Side-chain substitutions in a minibinder for a Flavobacterium acetyltransferase

The target is a RimJ/RimL family protein N-acetyltransferase from Flavobacterium.

Target sequence: MEFILRTWQISDADSLVKYANNRNLTTYFTNRFPIPYTESDAKNFIEIALSDTQPLKYAIEINGEAVGGIDFHPQADILCKNMEIGYWIGEPFWGKGIMTDVVQEIVKIGFQHFDIVRIFAKVFENNIGSQKVLEKAGFSLEARFTKIIYKFDTYQDELVYAIRKEQLHIT

Starting binder sequence: MRFEDFLREARELNAAITSLTVVKEDGRVYFIVEVRDENGKTYAFVFVRDKNGDEALLFSDDDLLERLARRR

Predicted structure:
Amino acid sequence: MEFILRTWQISDADSLVKYANNRNLTTYFTNRFPIPYTESDAKNFIEIALSDTQPLKYAIEINGEAVGGIDFHPQADILCKNMEIGYWIGEPFWGKGIMTDVVQEIVKIGFQHFDIVRIFAKVFENNIGSQKVLEKAGFSLEARFTKIIYKFDTYQDELVYAIRKEQLHIT
Amino acid sequence: MRFEDFLREARELNAAITSLTVVKEDGRVYFIVEVRDENGKTYAFVFVRDKNGDEALLFSDDDLLERLARRR
Repeated sequence: MEFILRTWQISDADSLVKYANNRNLTTYFTNRFPIPYTESDAKNFIEIALSDTQPLKYAIEINGEAVGGIDFHPQADILCKNMEIGYWIGEPFWGKGIMTDVVQEIVKIGFQHFDIVRIFAKVFENNIGSQKVLEKAGFSLEARFTKIIYKFDTYQDELVYAIRKEQLHIT
Repeated sequence: MRFEDFLREARELNAAITSLTVVKEDGRVYFIVEVRDENGKTYAFVFVRDKNGDEALLFSDDDLLERLARRR
């Protein structure tokens, strides 16, 4: 499927509010994510993204609309050779291979642009869709943290998927 | 020039990549890149990766390429 990865724009706020106010999507977010997600929340996120001095936060655009996002999260100190990614896409775009393609491009960019050797993502154990995206993009399950997530009065494991620079033959 | 090589060279020369847009369309991937030098001058580049994975530079602001050539 066709897509654009680009810098966020203030005009994206309406589409962010539309897609982020979806319980099937926010089930997999931390409790720091506002519910309901307001126009003010969206504008604040976009202003933060625009303040970055390097391209870390990307809007995923399909048919002229920002339908999701994927971000780089640099790690500090002794973990500085690692990069975390986080991503989401609106429910109408699930199961179409879009996020797999997006993650594959972001991983290549990440290893080429940043001085890192490992990219990782944290996923809820019940988020099967995200697990399949990461597996198809070449990530391997590296760790499972037993019952460290507590949400909706239940416990679940956190999975850590990772991909390493040498797996892509990047020098 | 491949896009991956461009990214590596920009990093080695401490050229700041200030913007990156990725366009996937009709089985091709376009990379639209802005770079800023130490004097604040901005340069634009466009790369394509075709359906076979072959990459090419489609557009460049020539000043940066000339500076790279002089540093050989």

All structures described here, and all gains, losses and neutral effects, are computed rather than measured.

The starting design is the initial reference, and it first receives K24R+F31I. Binder K24 pairs its backbone with the target's F3 and forms a salt bridge to D101, while binder F31 only grazes the target's E105. Predicted binding is essentially unchanged, and the reference stays. R24 keeps the backbone pairing but moves its salt bridge to E105, and I31 rests against the target's I109. The arginine may simply trade one acidic partner for another.

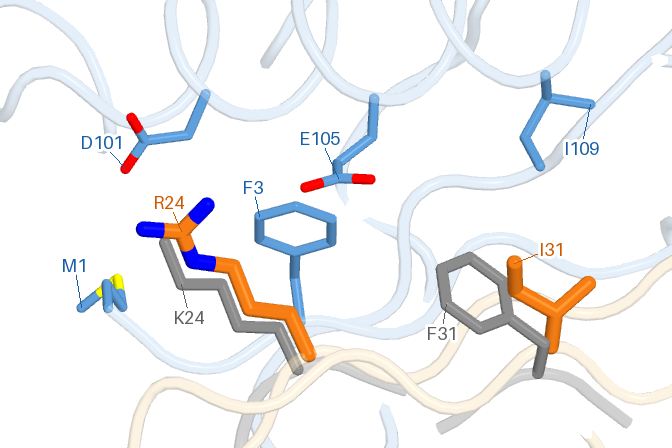
K24R+F31I near target F3, D101, E105 and I109, with old side chains in gray, new ones in orange and target residues in blue. Only one of the repeated predictions is pictured each time, with dashes for its possible hydrogen bonds; some don't hold up in repeat predictions, and the text doesn't count them.

K24R+E25K pairs the same arginine with a charge reversal at E25, a strand residue lying against the target's like-charged E2. The computed effect is neutral, and neither mutation is kept. K25 forms a salt bridge with E2, but binder D26 now sits near that same acid, which may offset the gain.

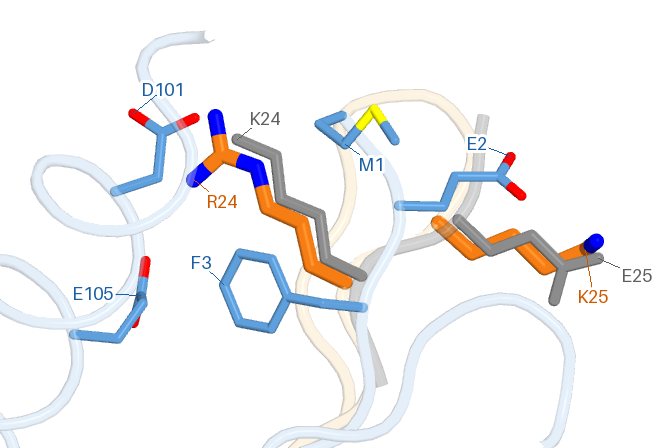
K24R+E25K with target E2, F3, D101 and E105.

S19E+L20I alters the binder's first strand, where S19 hardly reaches the target's T7 and L20 leans on I109. This variant is expected to bind about as well as the reference and is set aside. E19 hydrogen-bonds to T7, and I20 touches P55 as well as I109, but the added contacts bring no evident benefit.

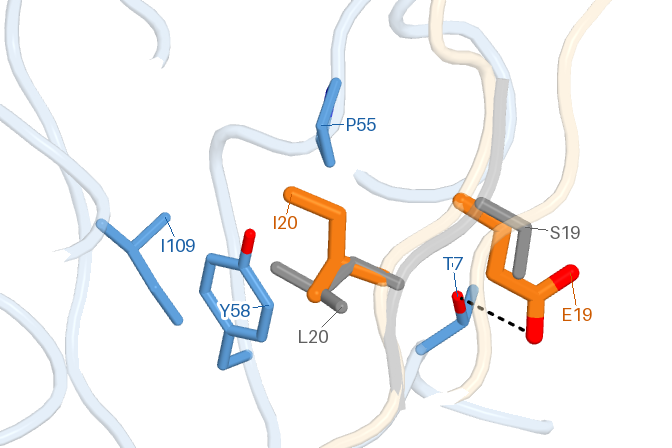
S19E+L20I with target T7, P55, Y58 and I109.

In I17V+F31I, the mutation at position 31 accompanies a shortening of I17, which contacts the target's P55 and H113. The pair is predicted to strengthen binding and becomes the reference. V17 retains both partners. I31 and binder V22 now meet I109, although L20 leaves it, and binder F3 gains the target's Q112. Nonpolar packing may be better distributed, but F31I brought no gain alongside K24R, so it cannot take the credit alone.

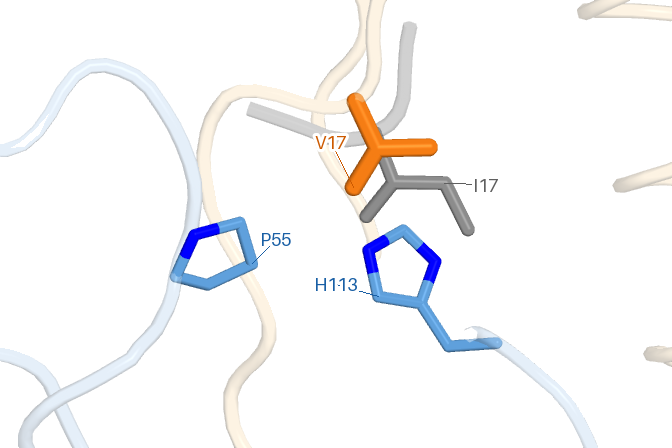
I17V with target P55 and H113.

L7V+L20I replaces two leucines. L7, in the binder's first helix, touches the target's Q112 and H113, while L20 at this stage touches P55, Y58 and H113. The combination is computed to be favorable and is carried forward. V7 contacts only H113, and I20 lies against P55, I109 and H113. Binder F3 also reaches H113, and R11 hydrogen-bonds to its backbone. A smaller residue at position 7 may let the helix settle around this histidine, although the two mutations are not separated.

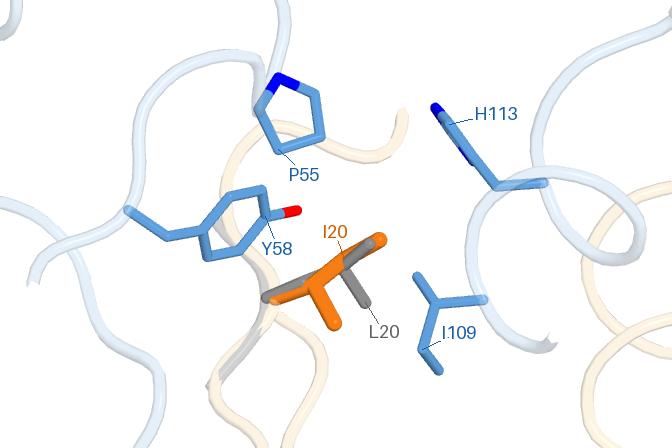
L20I with target P55, Y58, I109 and H113.

V17Q+V29I changes a valine that touches the target's H113 and another, in the second strand, that touches E105. Binding is predicted to stay much the same, so the reference stands. Q17 hydrogen-bonds to the backbone of the target's D52 and contacts T53, binder T18 pairs with the T53 backbone, and I29 remains on E105. These gains may be cancelled at the helix, where binder F3 loses I109 and H113 and E4 loses a salt bridge to K165.

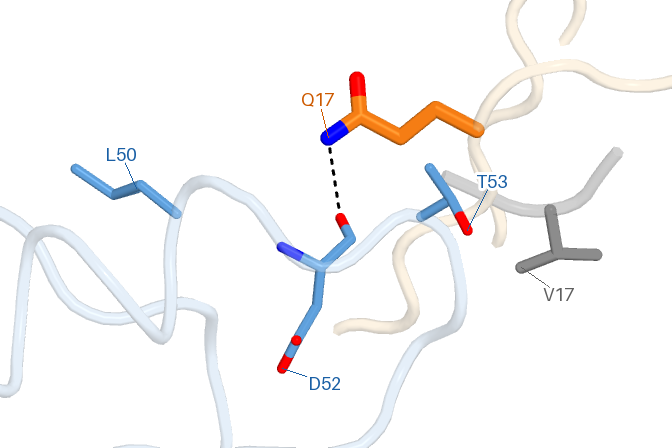
V17Q with target L50, D52 and T53, the old binder superimposed on the new pose.

E4I+I20W acts on both helix and strand. Binder E4 lies against the target's Q112 and bridges to K165, and I20 sits among P55, I109 and H113. The result is expected to be a much weaker binder and is discarded. I4 touches Q112 and I170 but cannot form the salt bridge. W20 keeps P55 and I109, reaches Y58, F72 and I106, and leaves H113. Despite its many neighbors, the indole may be too bulky here, and the lost charge could also contribute.

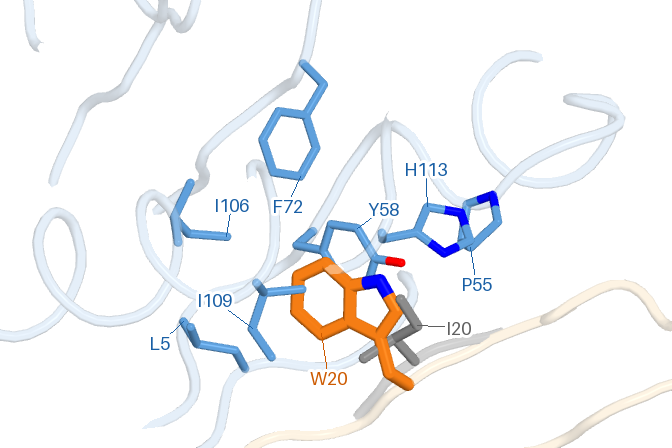
I20W with target L5, P55, Y58, F72, I106, I109 and H113.

The next variant is V7S+E25K, in which V7 starts out against the target's H113 and E25 against E2. It is predicted to strengthen binding and takes over as the reference. S7 hydrogen-bonds to both the side chain and the backbone of H113. K25 scarcely contacts E2, while binder K24 now bridges to E105 as well as D101. A small hydroxyl group plausibly suits the polar end of the target's helix. Since E25K gave no gain with K24R, serine is the likelier contributor, though removing an acid near E2 may help.

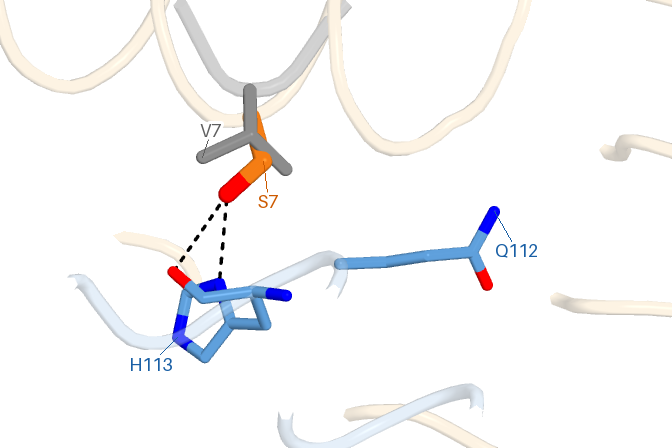
V7S with target Q112 and H113.

S7F+A16Q replaces that hydrogen-bonding serine together with A16, a strand residue with no lasting target contact. The computed effect is unfavorable, and the reference is retained. F7 lies against the target's Q112 and H113, and Q16 bonds to the backbone of T53. The serine's hydrogen bonds are gone, as are binder F3's contact with H113 and the E4 salt bridge, suggesting that the ring displaces its helical neighbors.

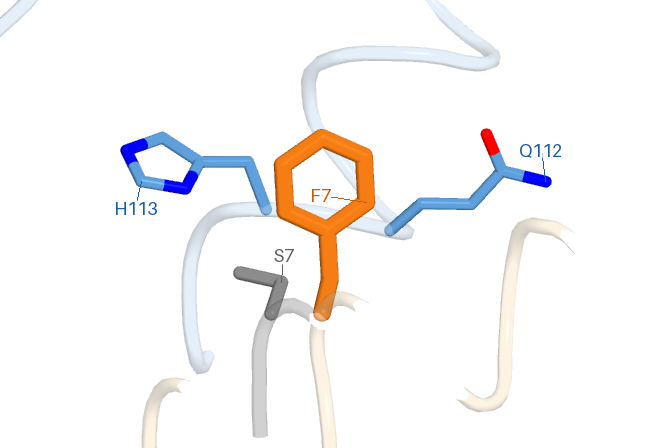
S7F with target Q112 and H113.

F3A+K24R mutates binder F3, which spans the target's I109, Q112 and H113, and K24, which bridges to D101 and E105. These mutations are predicted to weaken binding greatly and are dropped. R24 preserves both salt bridges, whereas A3 only brushes Q112, and binder S7 and R11 lose their bonds to the H113 backbone. The missing ring is the probable cause, as it seems to hold the helix in position.

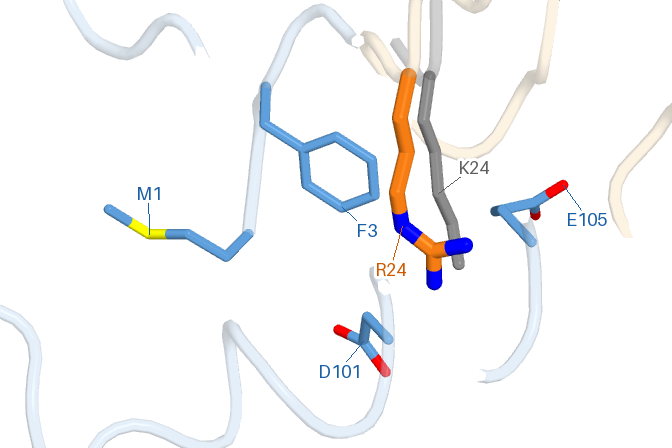
K24R with target F3, D101 and E105.

S7F+K24R combines two earlier mutations, replacing the serine bonded to the target's H113 and the lysine between D101 and E105. It is computed to be strongly unfavorable and is not adopted. F7 again covers Q112 and H113, while binder F3 loses I109 and H113 and E4 loses K165. R24 bridges only to E105. Disruption of the helix contacts probably matters most, but the loss exceeds that of S7F+A16Q, so arginine may carry a cost in this background.

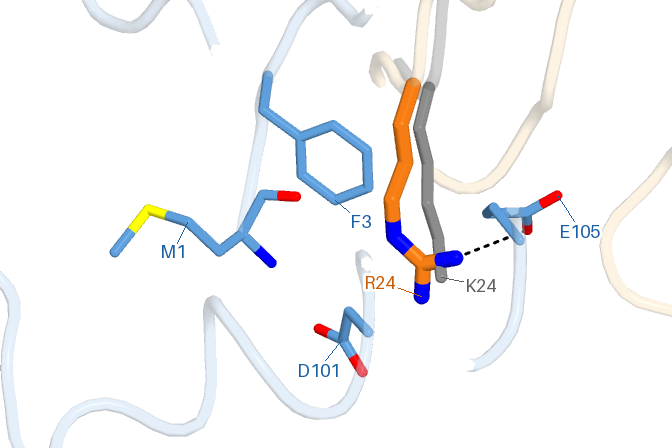
K24R with target M1, F3, D101 and E105.

In S7F+E9L, the same H113-bound serine is changed along with E9, a helix residue without a steady target partner. A weaker binder is expected, leaving the reference in place. L9 makes no stable contact either. F7 takes up its place on Q112 and H113, and once more binder F3 loses H113 and E4 loses K165. This recurrence with different accompanying mutations points to phenylalanine being a poor fit at position 7.

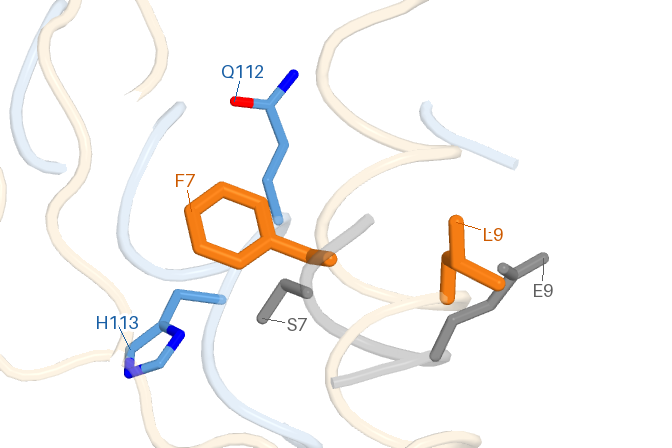
S7F+E9L with target Q112 and H113.

F3K+K24M exchanges the binder's ring on I109, Q112 and H113 for a charged residue, and its lysine at D101 and E105 for a nonpolar one. Predicted binding weakens sharply, and the variant is rejected. K3 finds no stable partner, and binder I31 loses I109. M24 keeps the backbone pairing with the target's F3 but forms no salt bridge. Both the loss of packing and the loss of charge pairing are plausible causes.

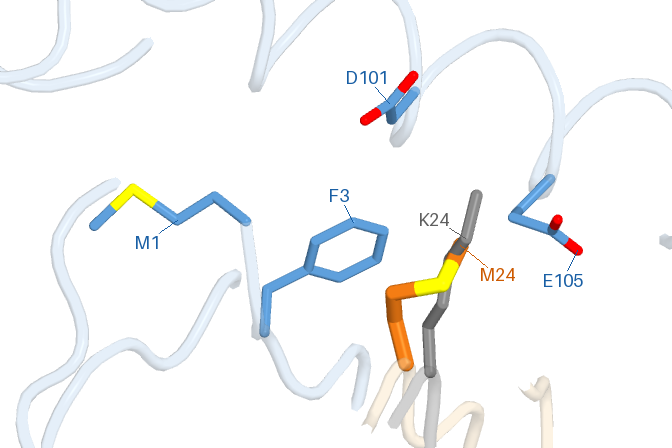
K24M with target F3, D101 and E105.

E4R+K24E reverses two binder charges, one paired with the target's K165 and the other with D101 and E105. The swap is computed to be highly unfavorable and is not kept. R4 touches the target's Q112 and T171, E24 holds on to F3, and neither forms a salt bridge. Although the binder's net charge is the same, each site now faces its own sign, which probably explains the loss.

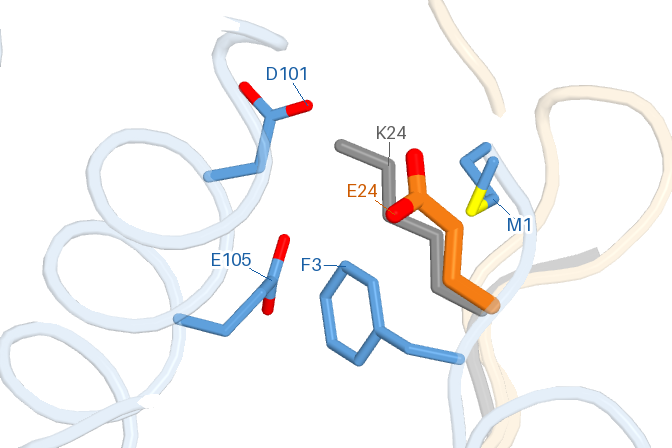
K24E with target F3, D101 and E105.

E4L+I31V changes the glutamate that meets the target's Q112 and K165 and trims the isoleucine on I109. This is predicted to weaken binding, so the reference holds. L4 still touches Q112 and V31 still touches I109, but the K165 salt bridge disappears, along with binder K24's bridge to E105 and E55's hydrogen bond to Q112. The pattern across variants suggests that position 4 prefers an acid, although it is never changed alone.

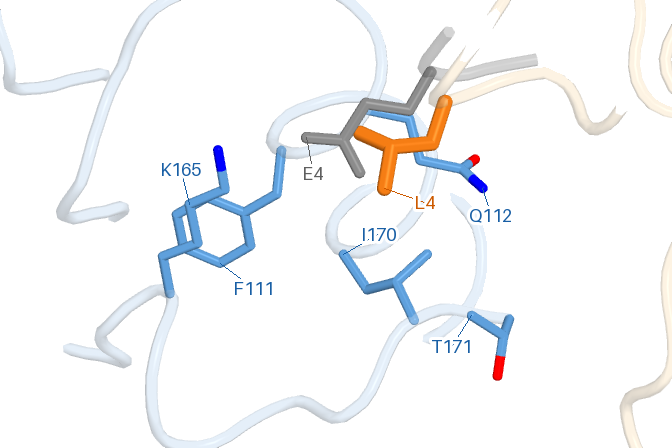
E4L with target F111, Q112, K165, I170 and T171.

F3N+V17I puts an amide in place of the ring on the target's I109, Q112 and H113, and restores the original residue at position 17, where valine touches H113. The variant is expected to be a weaker binder and is passed over. I17 keeps H113, and N3 hydrogen-bonds to Q112, but binder S7 and R11 lose the H113 backbone, as with F3A. A polar contact apparently cannot replace the ring's broad packing.

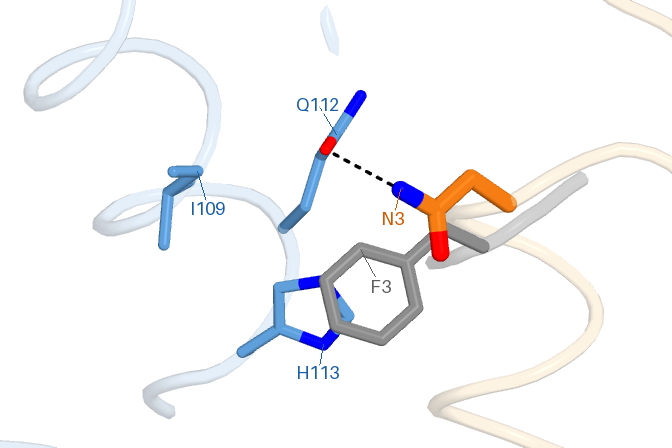
F3N with target I109, Q112 and H113.

V22I+R49K makes two conservative changes. Binder V22 pairs its backbone with the target's L5 and touches L5 and I109, while R49, in the third strand, bridges to E105 near the like-charged K108. The computed outcome is unfavorable, and both are left out. I22 keeps the valine's contacts, but K49 loses the salt bridge while remaining near K108, and binder K24 loses D101. The shorter lysine may reach E105 less well, though crowding by I22 cannot be excluded.

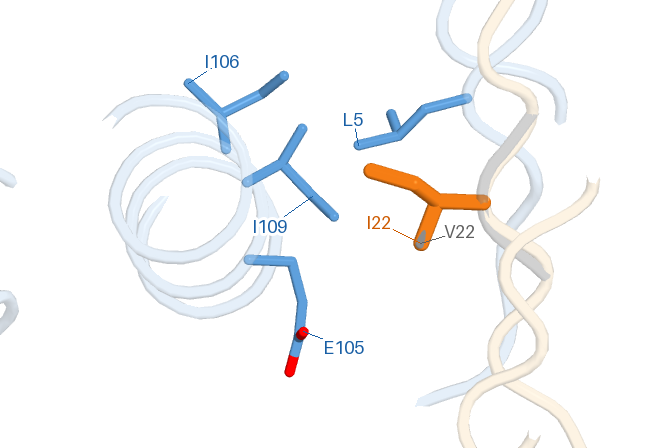
V22I with target L5, E105, I106 and I109.

The best design overall is therefore the reference established by V7S+E25K. Relative to the start it carries L7S+I17V+L20I+E25K+F31I, and it is expected to be a much stronger binder, with a confidently modelled interface.

Final binder sequence: MRFEDFSREARELNAAVTSITVVKKDGRVYIIVEVRDENGKTYAFVFVRDKNGDEALLFSDDDLLERLARRR

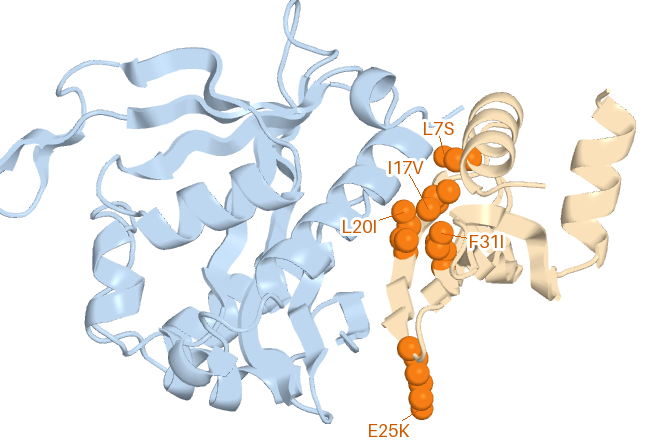
The final complex, with the target in pale blue, the binder in pale orange and side chains that differ from the start as orange spheres.

The predictions favor a binder that pairs a strand with the target's F3 and L5, through the backbones of positions 24 and 22, and surrounds the target's I109, Q112 and H113. Phenylalanine at binder position 3 spans those three residues, supported by modest branched side chains: valine at 17 and 22 and isoleucine at 20 and 31. Position 7 does best with a small residue, particularly a serine that joins R11 in hydrogen-bonding to H113. The favored charges complement their local partners, with binder E4 facing K165, K24 facing D101 and E105, and R49 facing E105.

Because the mutations come in pairs, individual preferences remain inferences. The predictions nevertheless argue against small or polar replacements at position 3, large aromatic rings at 7 or 20, and removal or reversal of the charges at 4 and 24. Even the conservative pair at 22 and 49 is disfavored, and extra hydrogen bonds near the target's T7, D52 and T53 bring no computed net gain in the combinations tested.